An arginine on one of the target's helices marks this site, which runs from that helix across neighboring strands to a set of loops. The target is a two-component LuxR family transcriptional regulator from Pirellulaceae, possibly one domain of it, and the binder is a nanobody. All structures and binding calls here come from structure prediction, and none has been measured.

Target sequence: MNAQIQSIVYVVDDDDVVLRAVVRCLEQVGHHVVPFRSAEDFLDQYQDNHVGCLVLDLCLTGMNGHRLQEELRERDICIPILFMSGHASIQDATQSFRMGAVDFLEKPLDIECLKRRVAAAIEKDRSRRKKKRRLDEIGRLIDGLTDREREIMRLVVDGMATKKIAHQLDISPKTVEVHRSNITKRMCVESVAQLVGMVTEYRLANES

Starting nanobody: EVQLVESGGGLVQAGGSLRLSCVASGIDIKGKFMAWYRQPPGNERDWVATITGDFTLYADSVKGRFTVSRDNAKNTLYLQMNSLEPEDTATYYCWDPIRSIWGQGTLVTVSS

A model of the two together, with the target as the first chain:
Amino acid sequence: MNAQIQSIVYVVDDDDVVLRAVVRCLEQVGHHVVPFRSAEDFLDQYQDNHVGCLVLDLCLTGMNGHRLQEELRERDICIPILFMSGHASIQDATQSFRMGAVDFLEKPLDIECLKRRVAAAIEKDRSRRKKKRRLDEIGRLIDGLTDREREIMRLVVDGMATKKIAHQLDISPKTVEVHRSNITKRMCVESVAQLVGMVTEYRLANES
Amino acid sequence: EVQLVESGGGLVQAGGSLRLSCVASGIDIKGKFMAWYRQPPGNERDWVATITGDFTLYADSVKGRFTVSRDNAKNTLYLQMNSLEPEDTATYYCWDPIRSIWGQGTLVTVSS
Repeated sequence: MNAQIQSIVYVVDDDDVVLRAVVRCLEQVGHHVVPFRSAEDFLDQYQDNHVGCLVLDLCLTGMNGHRLQEELRERDICIPILFMSGHASIQDATQSFRMGAVDFLEKPLDIECLKRRVAAAIEKDRSRRKKKRRLDEIGRLIDGLTDREREIMRLVVDGMATKKIAHQLDISPKTVEVHRSNITKRMCVESVAQLVGMVTEYRLANES
Repeated sequence: EVQLVESGGGLVQAGGSLRLSCVASGIDIKGKFMAWYRQPPGNERDWVATITGDFTLYADSVKGRFTVSRDNAKNTLYLQMNSLEPEDTATYYCWDPIRSIWGQGTLVTVSS
């Protein structure tokens, strides 16, 4: 029988009572919880290699919770953050969400609420990581095309007919068809429709 | 190469004691998160104990009977198990979740 740890809940709080409560409640329902007593200790040990979420006390000694959130953003770490605070202001909650937090919990923690919010955050991270892997793969396939192939791919995805592509690039329609065949092969798709769908997904994810 | 090797399991009568060891190689476990899990026969792995720095925590089923500790000089994690009950029968594993490394396990059998 195999046991797999599929997700990790990281908890950062300098209050040992909170850490003990979170570890107890979440481990009992099958989450693996990794507690840290400081933001610095979390940063020193964290590796971005598991689906999970970060339950983060806002008011830490040393590096506080908003500062940790900003540091993670600067490192391009997109783990979902659920803040917790005993003295939350509307201002603190608003800043947390503006910076990308997925939730904000008031202490003392409602254990059943924590379980639900952690589960939701983990599923958000799972979906995000799956989408990122797909987009990275598409990007690598595009980077594997020649400059000419990328140019023709852009025109095909934009809906330009083979004859017009041929005219615009001053090449034969047959040459365009050969390039289209090579592009679909190198992009690992079976049809132009699949190519358009794949590249459109990639373009939409990269729009600012 | 990182390895965790558990030892110290065996057969013991109810009410007895055992000390399990987990020797780490390829990494330094000083101050880092480490955990003990156990897998009863035919069941899934259950969390037993956690240590990070000087913070320790135990599952309710073992609290007061089991103690997790670490010897940094020997790079070894320990689980002292006292007042053993037949329900404690399981294969015991140490785990480093940050590097996703499990030990091979050591079997503990508690007879009535």

Numbering is sequential along each chain and follows no antibody scheme. The arginine is target R20, and in the starting model CDR2 gathers around it: binder F55 and L57 lie against it, and the backbone of T56 hydrogen-bonds to it. Framework residues Y37 and W47 meet target E27 on the same helix. F33 in CDR1 covers target V34 and P35, while CDR3 reaches target I5, H32, V34, Q45, Q47 and H50. Each mutant carries one substitution and is compared with the parent, the best design up to that point.

Given L to W at position 57, the model expects greatly diminished binding. This CDR2 leucine rests on target R20 and V23, and with tryptophan there is no reliable placement of the binder. The indole ring may be too bulky to lie against the helix. The starting design remains the parent.

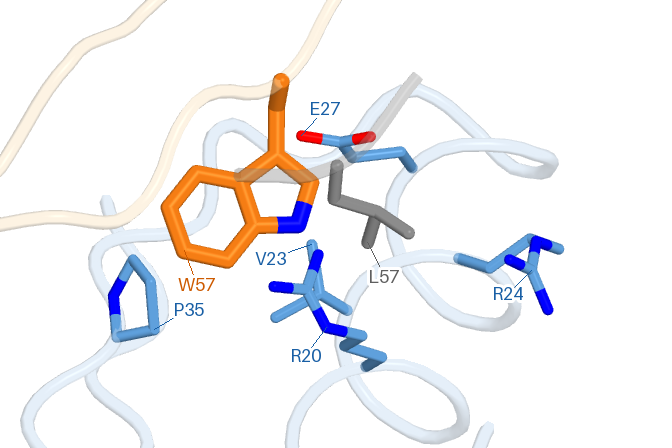
L to W at binder position 57 near target R20, V23 and R24, with the old side chain gray, the new one orange and target residues blue. Only one of the repeated predictions is pictured each time, with dashes for its possible hydrogen bonds; only those that persist from model to model count as bonds in the text.

T to R at position 52 is evaluated for its effect on binding, and the predicted call is strongly unfavorable. The threonine, also in CDR2, only grazes target P35. The arginine mutant yields no trustworthy complex, perhaps because a long, charged side chain has nowhere to go, and it is dropped.

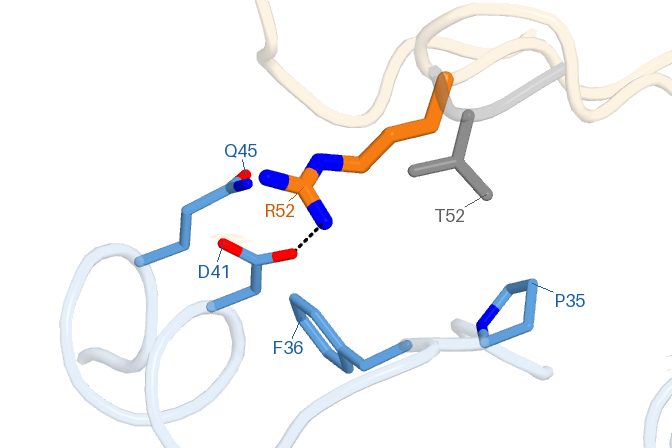
T to R at binder position 52, with target P35, F36, D41 and Q45.

The binder is changed by T to S at position 52, and what follows in the prediction is enhanced binding. Serine keeps the hydroxyl and sheds a methyl group. It brushes target P35 as lightly as threonine does, so the contacts do not explain the gain, though a smaller residue may let the loop settle more easily. This mutant becomes the parent.

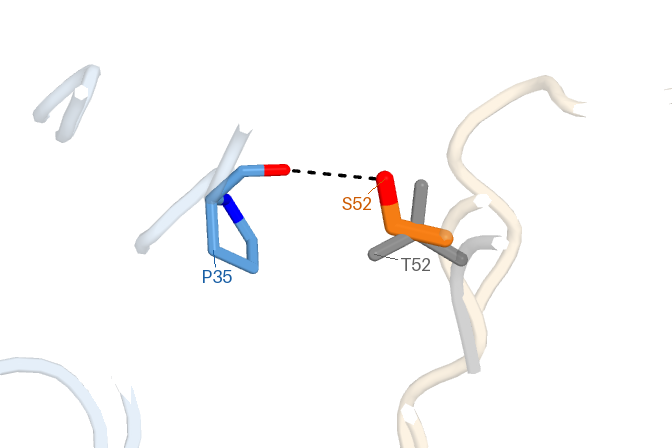
T to S at binder position 52, beside target P35.

With P to A at position 97, binding is expected to be essentially unaltered. The CDR3 proline sits against target V34, whereas alanine makes only glancing contact with target I8, V34 and H50. Elsewhere, binder K63 is no longer close to the like-charged target R24, which might offset the looser packing. The parent keeps its proline.

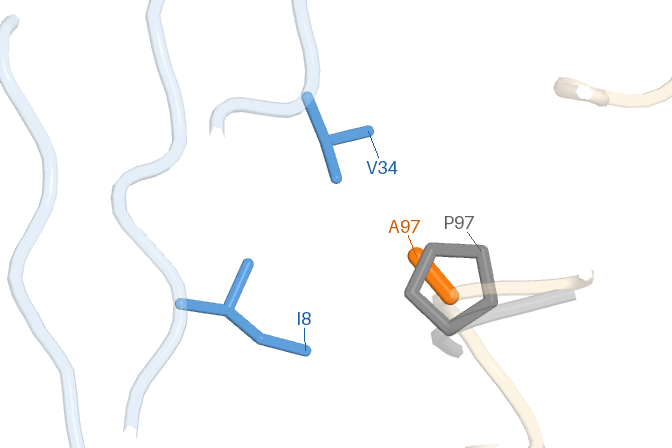
P to A at binder position 97, with target I8 and V34.

For L to S at position 57, the computed call is strongly unfavorable. Leucine's contact with target R20 and V23 gives way to a complex that cannot be modelled with confidence. Bulk cannot be the trouble here. More likely, a small neutral side chain gives up the packing and offers nothing in exchange. Leucine stays.

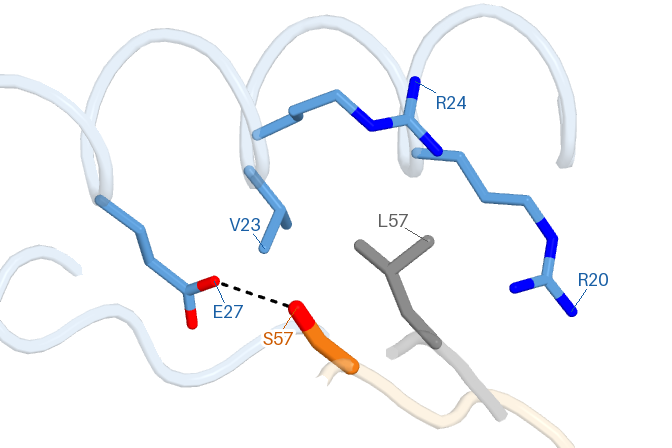
L to S at binder position 57, with target R20, V23, R24 and E27.

Changing L to Y at position 57 brings a severe predicted impairment. Tyrosine could in principle stack on an arginine, but the leucine's fit against target R20 and V23 is replaced by no dependable binding mode. As with tryptophan, a rigid ring seems to suit this spot poorly, and the parent is unchanged.

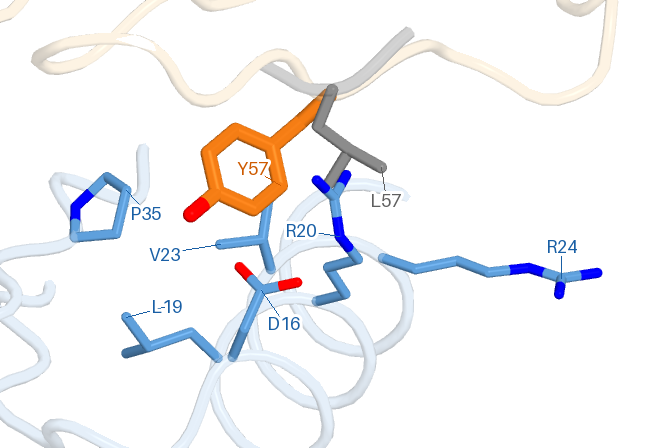
L to Y at binder position 57, with target residues including L19, R20, V23 and R24.

Given S to E at position 52, the model expects much weaker binding. Serine lies at the edge of target P35, and with glutamate the binder's position becomes uncertain. Opposite charges have now both fared badly here, which points to side-chain length more than the sign of the charge. Serine is retained.

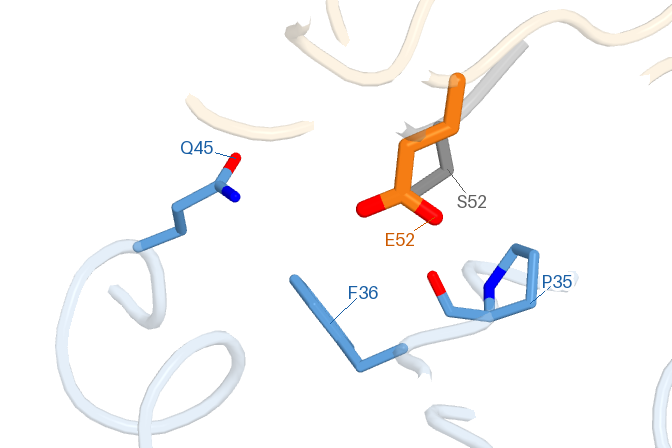
S to E at binder position 52, with target P35, F36 and Q45.

When L to F at position 57 is evaluated, the prediction is strongly unfavorable. Phenylalanine is hydrophobic like the leucine lying on target R20 and V23, yet no convincing complex emerges. Hydrophobicity alone appears insufficient, and the shared outcome of the aromatics suggests a problem of shape. The mutant is set aside.

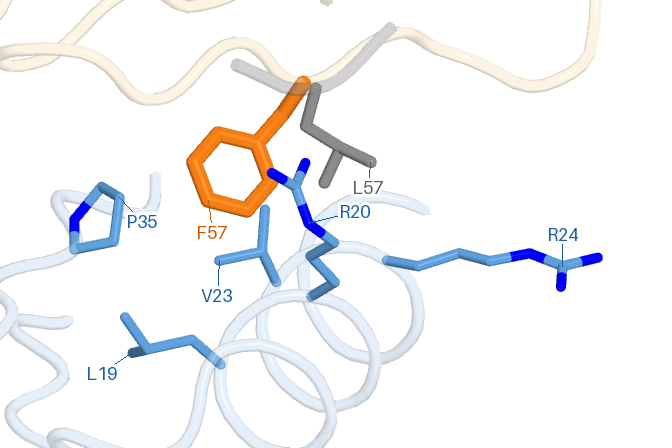
L to F at binder position 57, with target L19, R20, V23, R24 and P35.

The substitution S to Q at position 52 leads to a large loss of predicted binding. In place of serine's light touch on target P35, there is no settled arrangement of the two proteins. Glutamine is uncharged and about the size of glutamate, which supports the inference that room is limited. The parent stands.

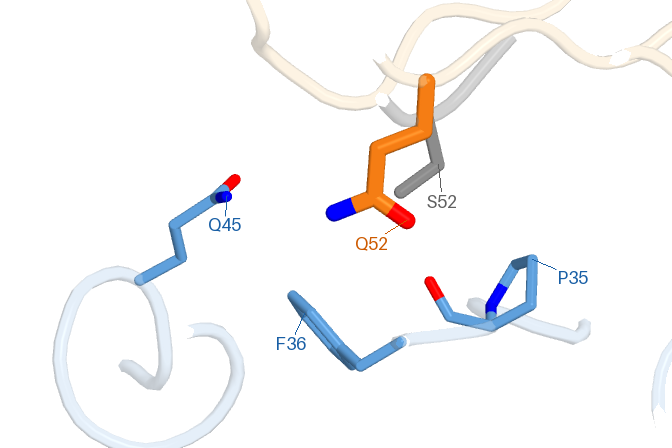
S to Q at binder position 52, with target P35, F36 and Q45.

With S to D at position 100, expected binding is sharply diminished. This CDR3 serine hydrogen-bonds to target H50. Aspartate can also pair with histidine, but the model cannot place the mutant with assurance. The added charge or size may be hard to accommodate among the target's loops, and the substitution is not kept.

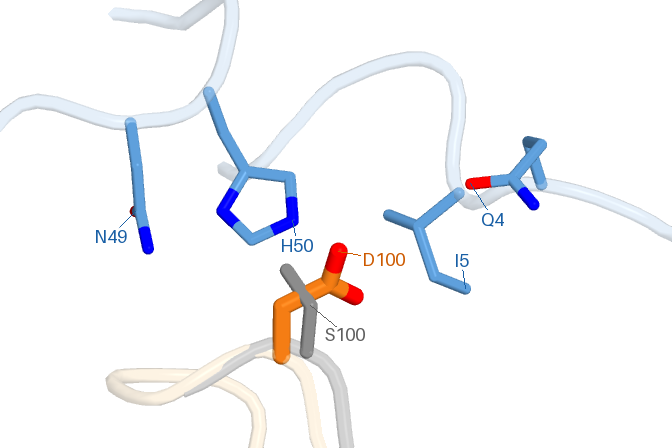
S to D at binder position 100, with target Q4, I5, N49 and H50.

For S to L at position 100, the modelled effect on binding is strongly unfavorable. Leucine has no hydroxyl to offer target H50, and it too gives no reliable complex. Since an acidic and a hydrophobic replacement fare alike, the position may simply need a small residue. Serine stays.

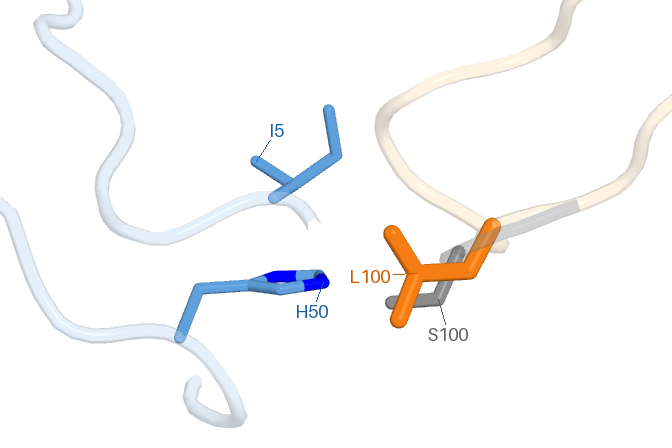
S to L at binder position 100, with target I5 and H50.

The binder is changed by L to D at position 57, and the predicted result is enhancement. Aspartate gives up leucine's contact with target V23, but still lies against R20 and now forms a salt bridge with it. Elsewhere, binder S52 moves snugly onto target P35, and binder D54 loses its salt bridge to target R37. Charge pairing with a helix that bears both R20 and R24 plausibly repays the lost hydrophobic contact, something serine and the aromatics could not offer. This mutant, carrying S52 and D57, becomes the parent.

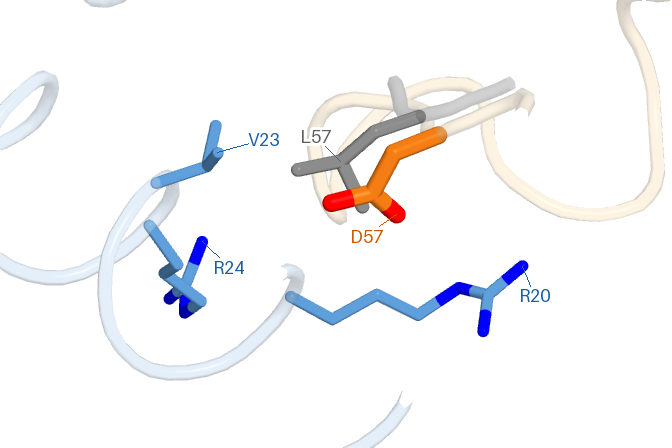
L to D at binder position 57, with target R20, V23 and R24.

Given W to F at position 95, the model expects far poorer binding. The CDR3 tryptophan spans target I5 and H32, while phenylalanine reaches only H32. Binder S52 also loosens from target P35. The larger ring system seems necessary to cover this patch, and tryptophan is kept.

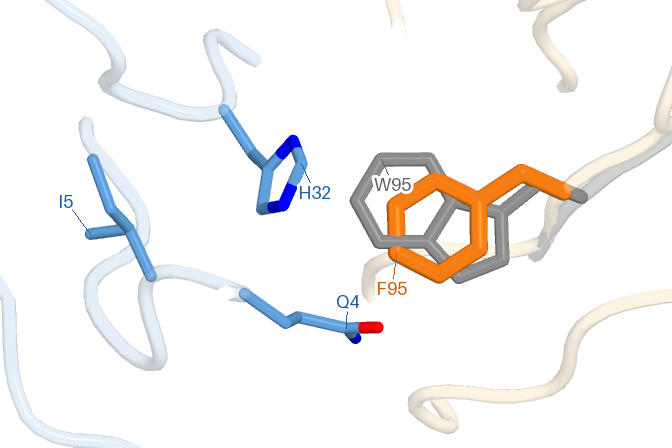
W to F at binder position 95, with target Q4, I5 and H32.

The predicted call on D to M at position 54 is strongly unfavorable. In the current parent this CDR2 aspartate only skims target R37, and methionine does the same, so the contacts leave the drop unexplained. A negative charge near the arginine may help even without a salt bridge, or aspartate may support the loop's turn. The parent is unchanged.

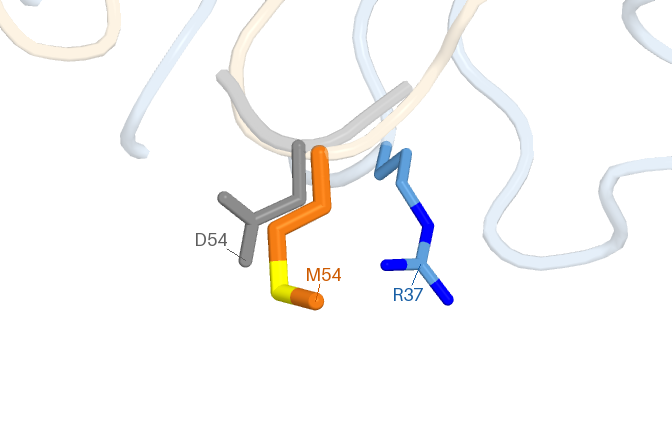
D to M at binder position 54, beside target R37.

Changing G to D at position 31 impairs predicted binding, plainly though not drastically. Both residues make only marginal contact with target Q45, so the interface offers no clear reason. Glycine may permit a CDR1 backbone shape that aspartate strains, and it is retained.

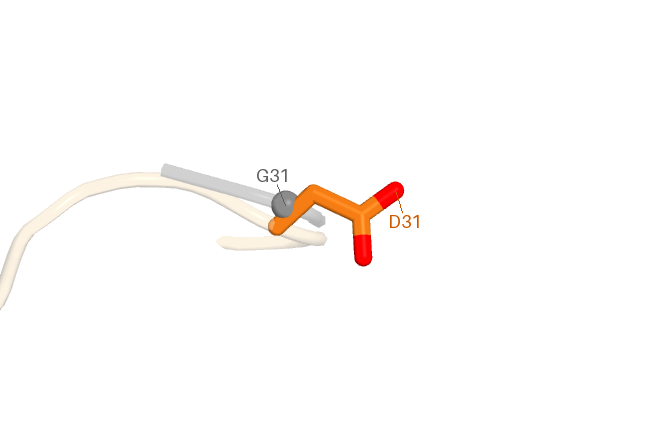
G to D at binder position 31, with no target residue near enough to be drawn.

With I to Y at position 98, the model expects improved binding. In CDR3, isoleucine lies against target V34, Q45 and Q47, and tyrosine keeps only Q47. The gains are elsewhere: binder W95 adds target I8 and V34, and framework W102 settles against target I5. Meanwhile binder S52 eases off target P35, and binder S100 loses its hydrogen bond to target H50. The benefit probably comes from a reseating of CDR3 that buries more hydrophobic surface. This mutant becomes the parent, with S52, D57 and Y98.

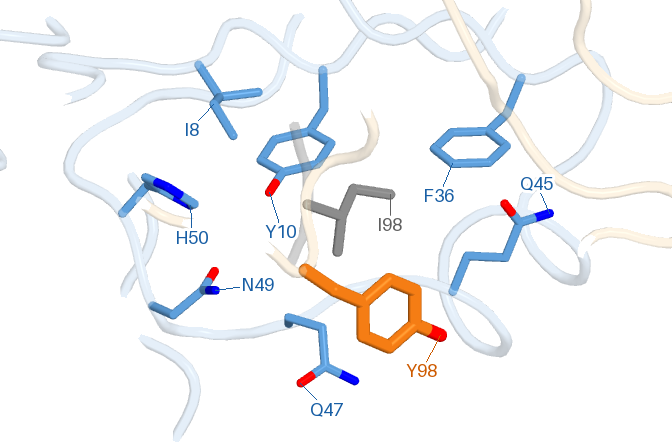
I to Y at binder position 98, with target residues including Q45, Q47, N49 and H50.

P to A at position 97 is evaluated on this new parent, and the prediction is strongly unfavorable. Proline now rests on target V34 and makes a backbone hydrogen bond to target N49. Alanine keeps the former and loses the latter. Binder Y98 gains contact with target Q45 and binder S100 regains its bond to target H50, without making up the loss. The same substitution was neutral earlier, which suggests that the reseated loop depends on proline's rigidity. Proline stays.

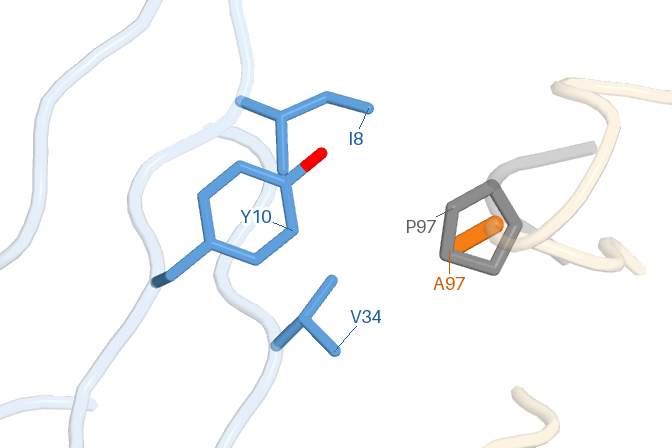
P to A at binder position 97, with target I8, Y10 and V34.

The binder is changed by D to N at position 28, with no net effect on predicted binding. Neither residue at this CDR1 position keeps steady contact with the target, so the charge probably matters little. A backbone hydrogen bond appears between binder P97 and target H50 without shifting the outcome, and the substitution is not carried forward.

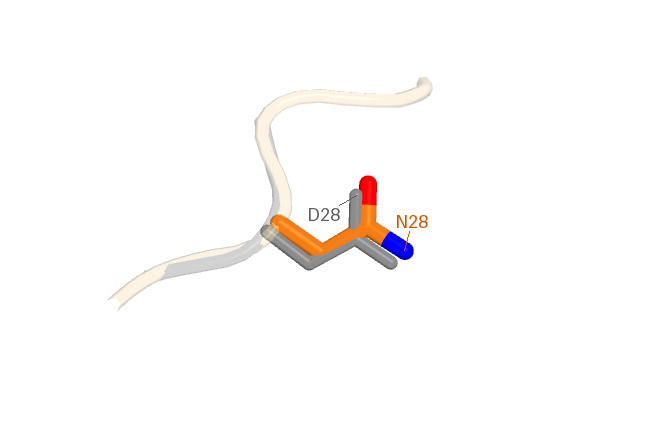
D to N at binder position 28, with no target residue near enough to be drawn.

The best design overall combines T to S at position 52, L to D at position 57 and I to Y at position 98. It is predicted to bind far better than the starting nanobody, with a confidently modelled interface.

Final nanobody: EVQLVESGGGLVQAGGSLRLSCVASGIDIKGKFMAWYRQPPGNERDWVATISGDFTDYADSVKGRFTVSRDNAKNTLYLQMNSLEPEDTATYYCWDPYRSIWGQGTLVTVSS

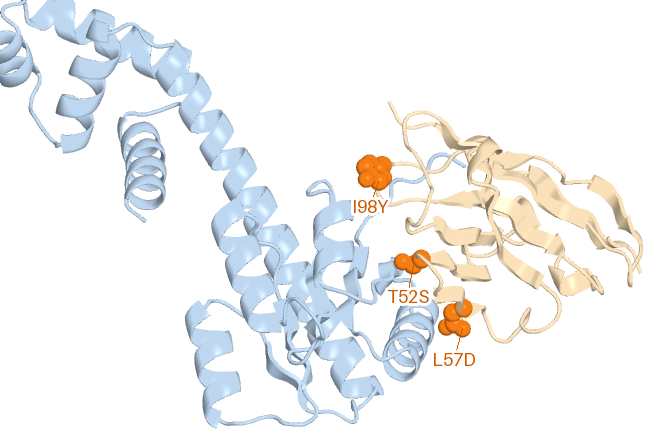
The whole final complex, with the target pale blue, the binder pale orange and the side chains that differ from the start as orange spheres.

Against the target's helix, the predictions favor a short acidic residue at binder position 57, which in the final model forms salt bridges with both R20 and R24. Leucine is workable there, while aromatics and serine are best avoided. Binder F55 covers target D16, L19, R20 and P35, binder W47 lies along target V23, R24 and E27, and binder Y37 hydrogen-bonds to target E27 and H32. These residues, like binder F33 on target V34 and P35, are never varied, so their importance is inferred from contacts alone.

Beside target P35, the predictions favor a small polar residue at binder position 52, ideally serine, whose hydroxyl bonds to the P35 backbone in the final model. Long side chains fare badly there whether charged or neutral. Aspartate is preferred to methionine at binder position 54, and glycine to aspartate at 31, although both barely reach the target.

Across the strands and loops, the predictions favor a full tryptophan at binder position 95 to cover target I5, I8, H32 and V34, and tyrosine at 98 against target Q47. With that tyrosine in place, proline at 97 should be kept. Serine is preferred to aspartate or leucine at 100, where the final model pairs the binder's backbone with that of target I5. Overall, the modelled target wants negative charge facing its helix arginines, broad aromatic cover over its hydrophobic patch, and small side chains at binder positions 52 and 100.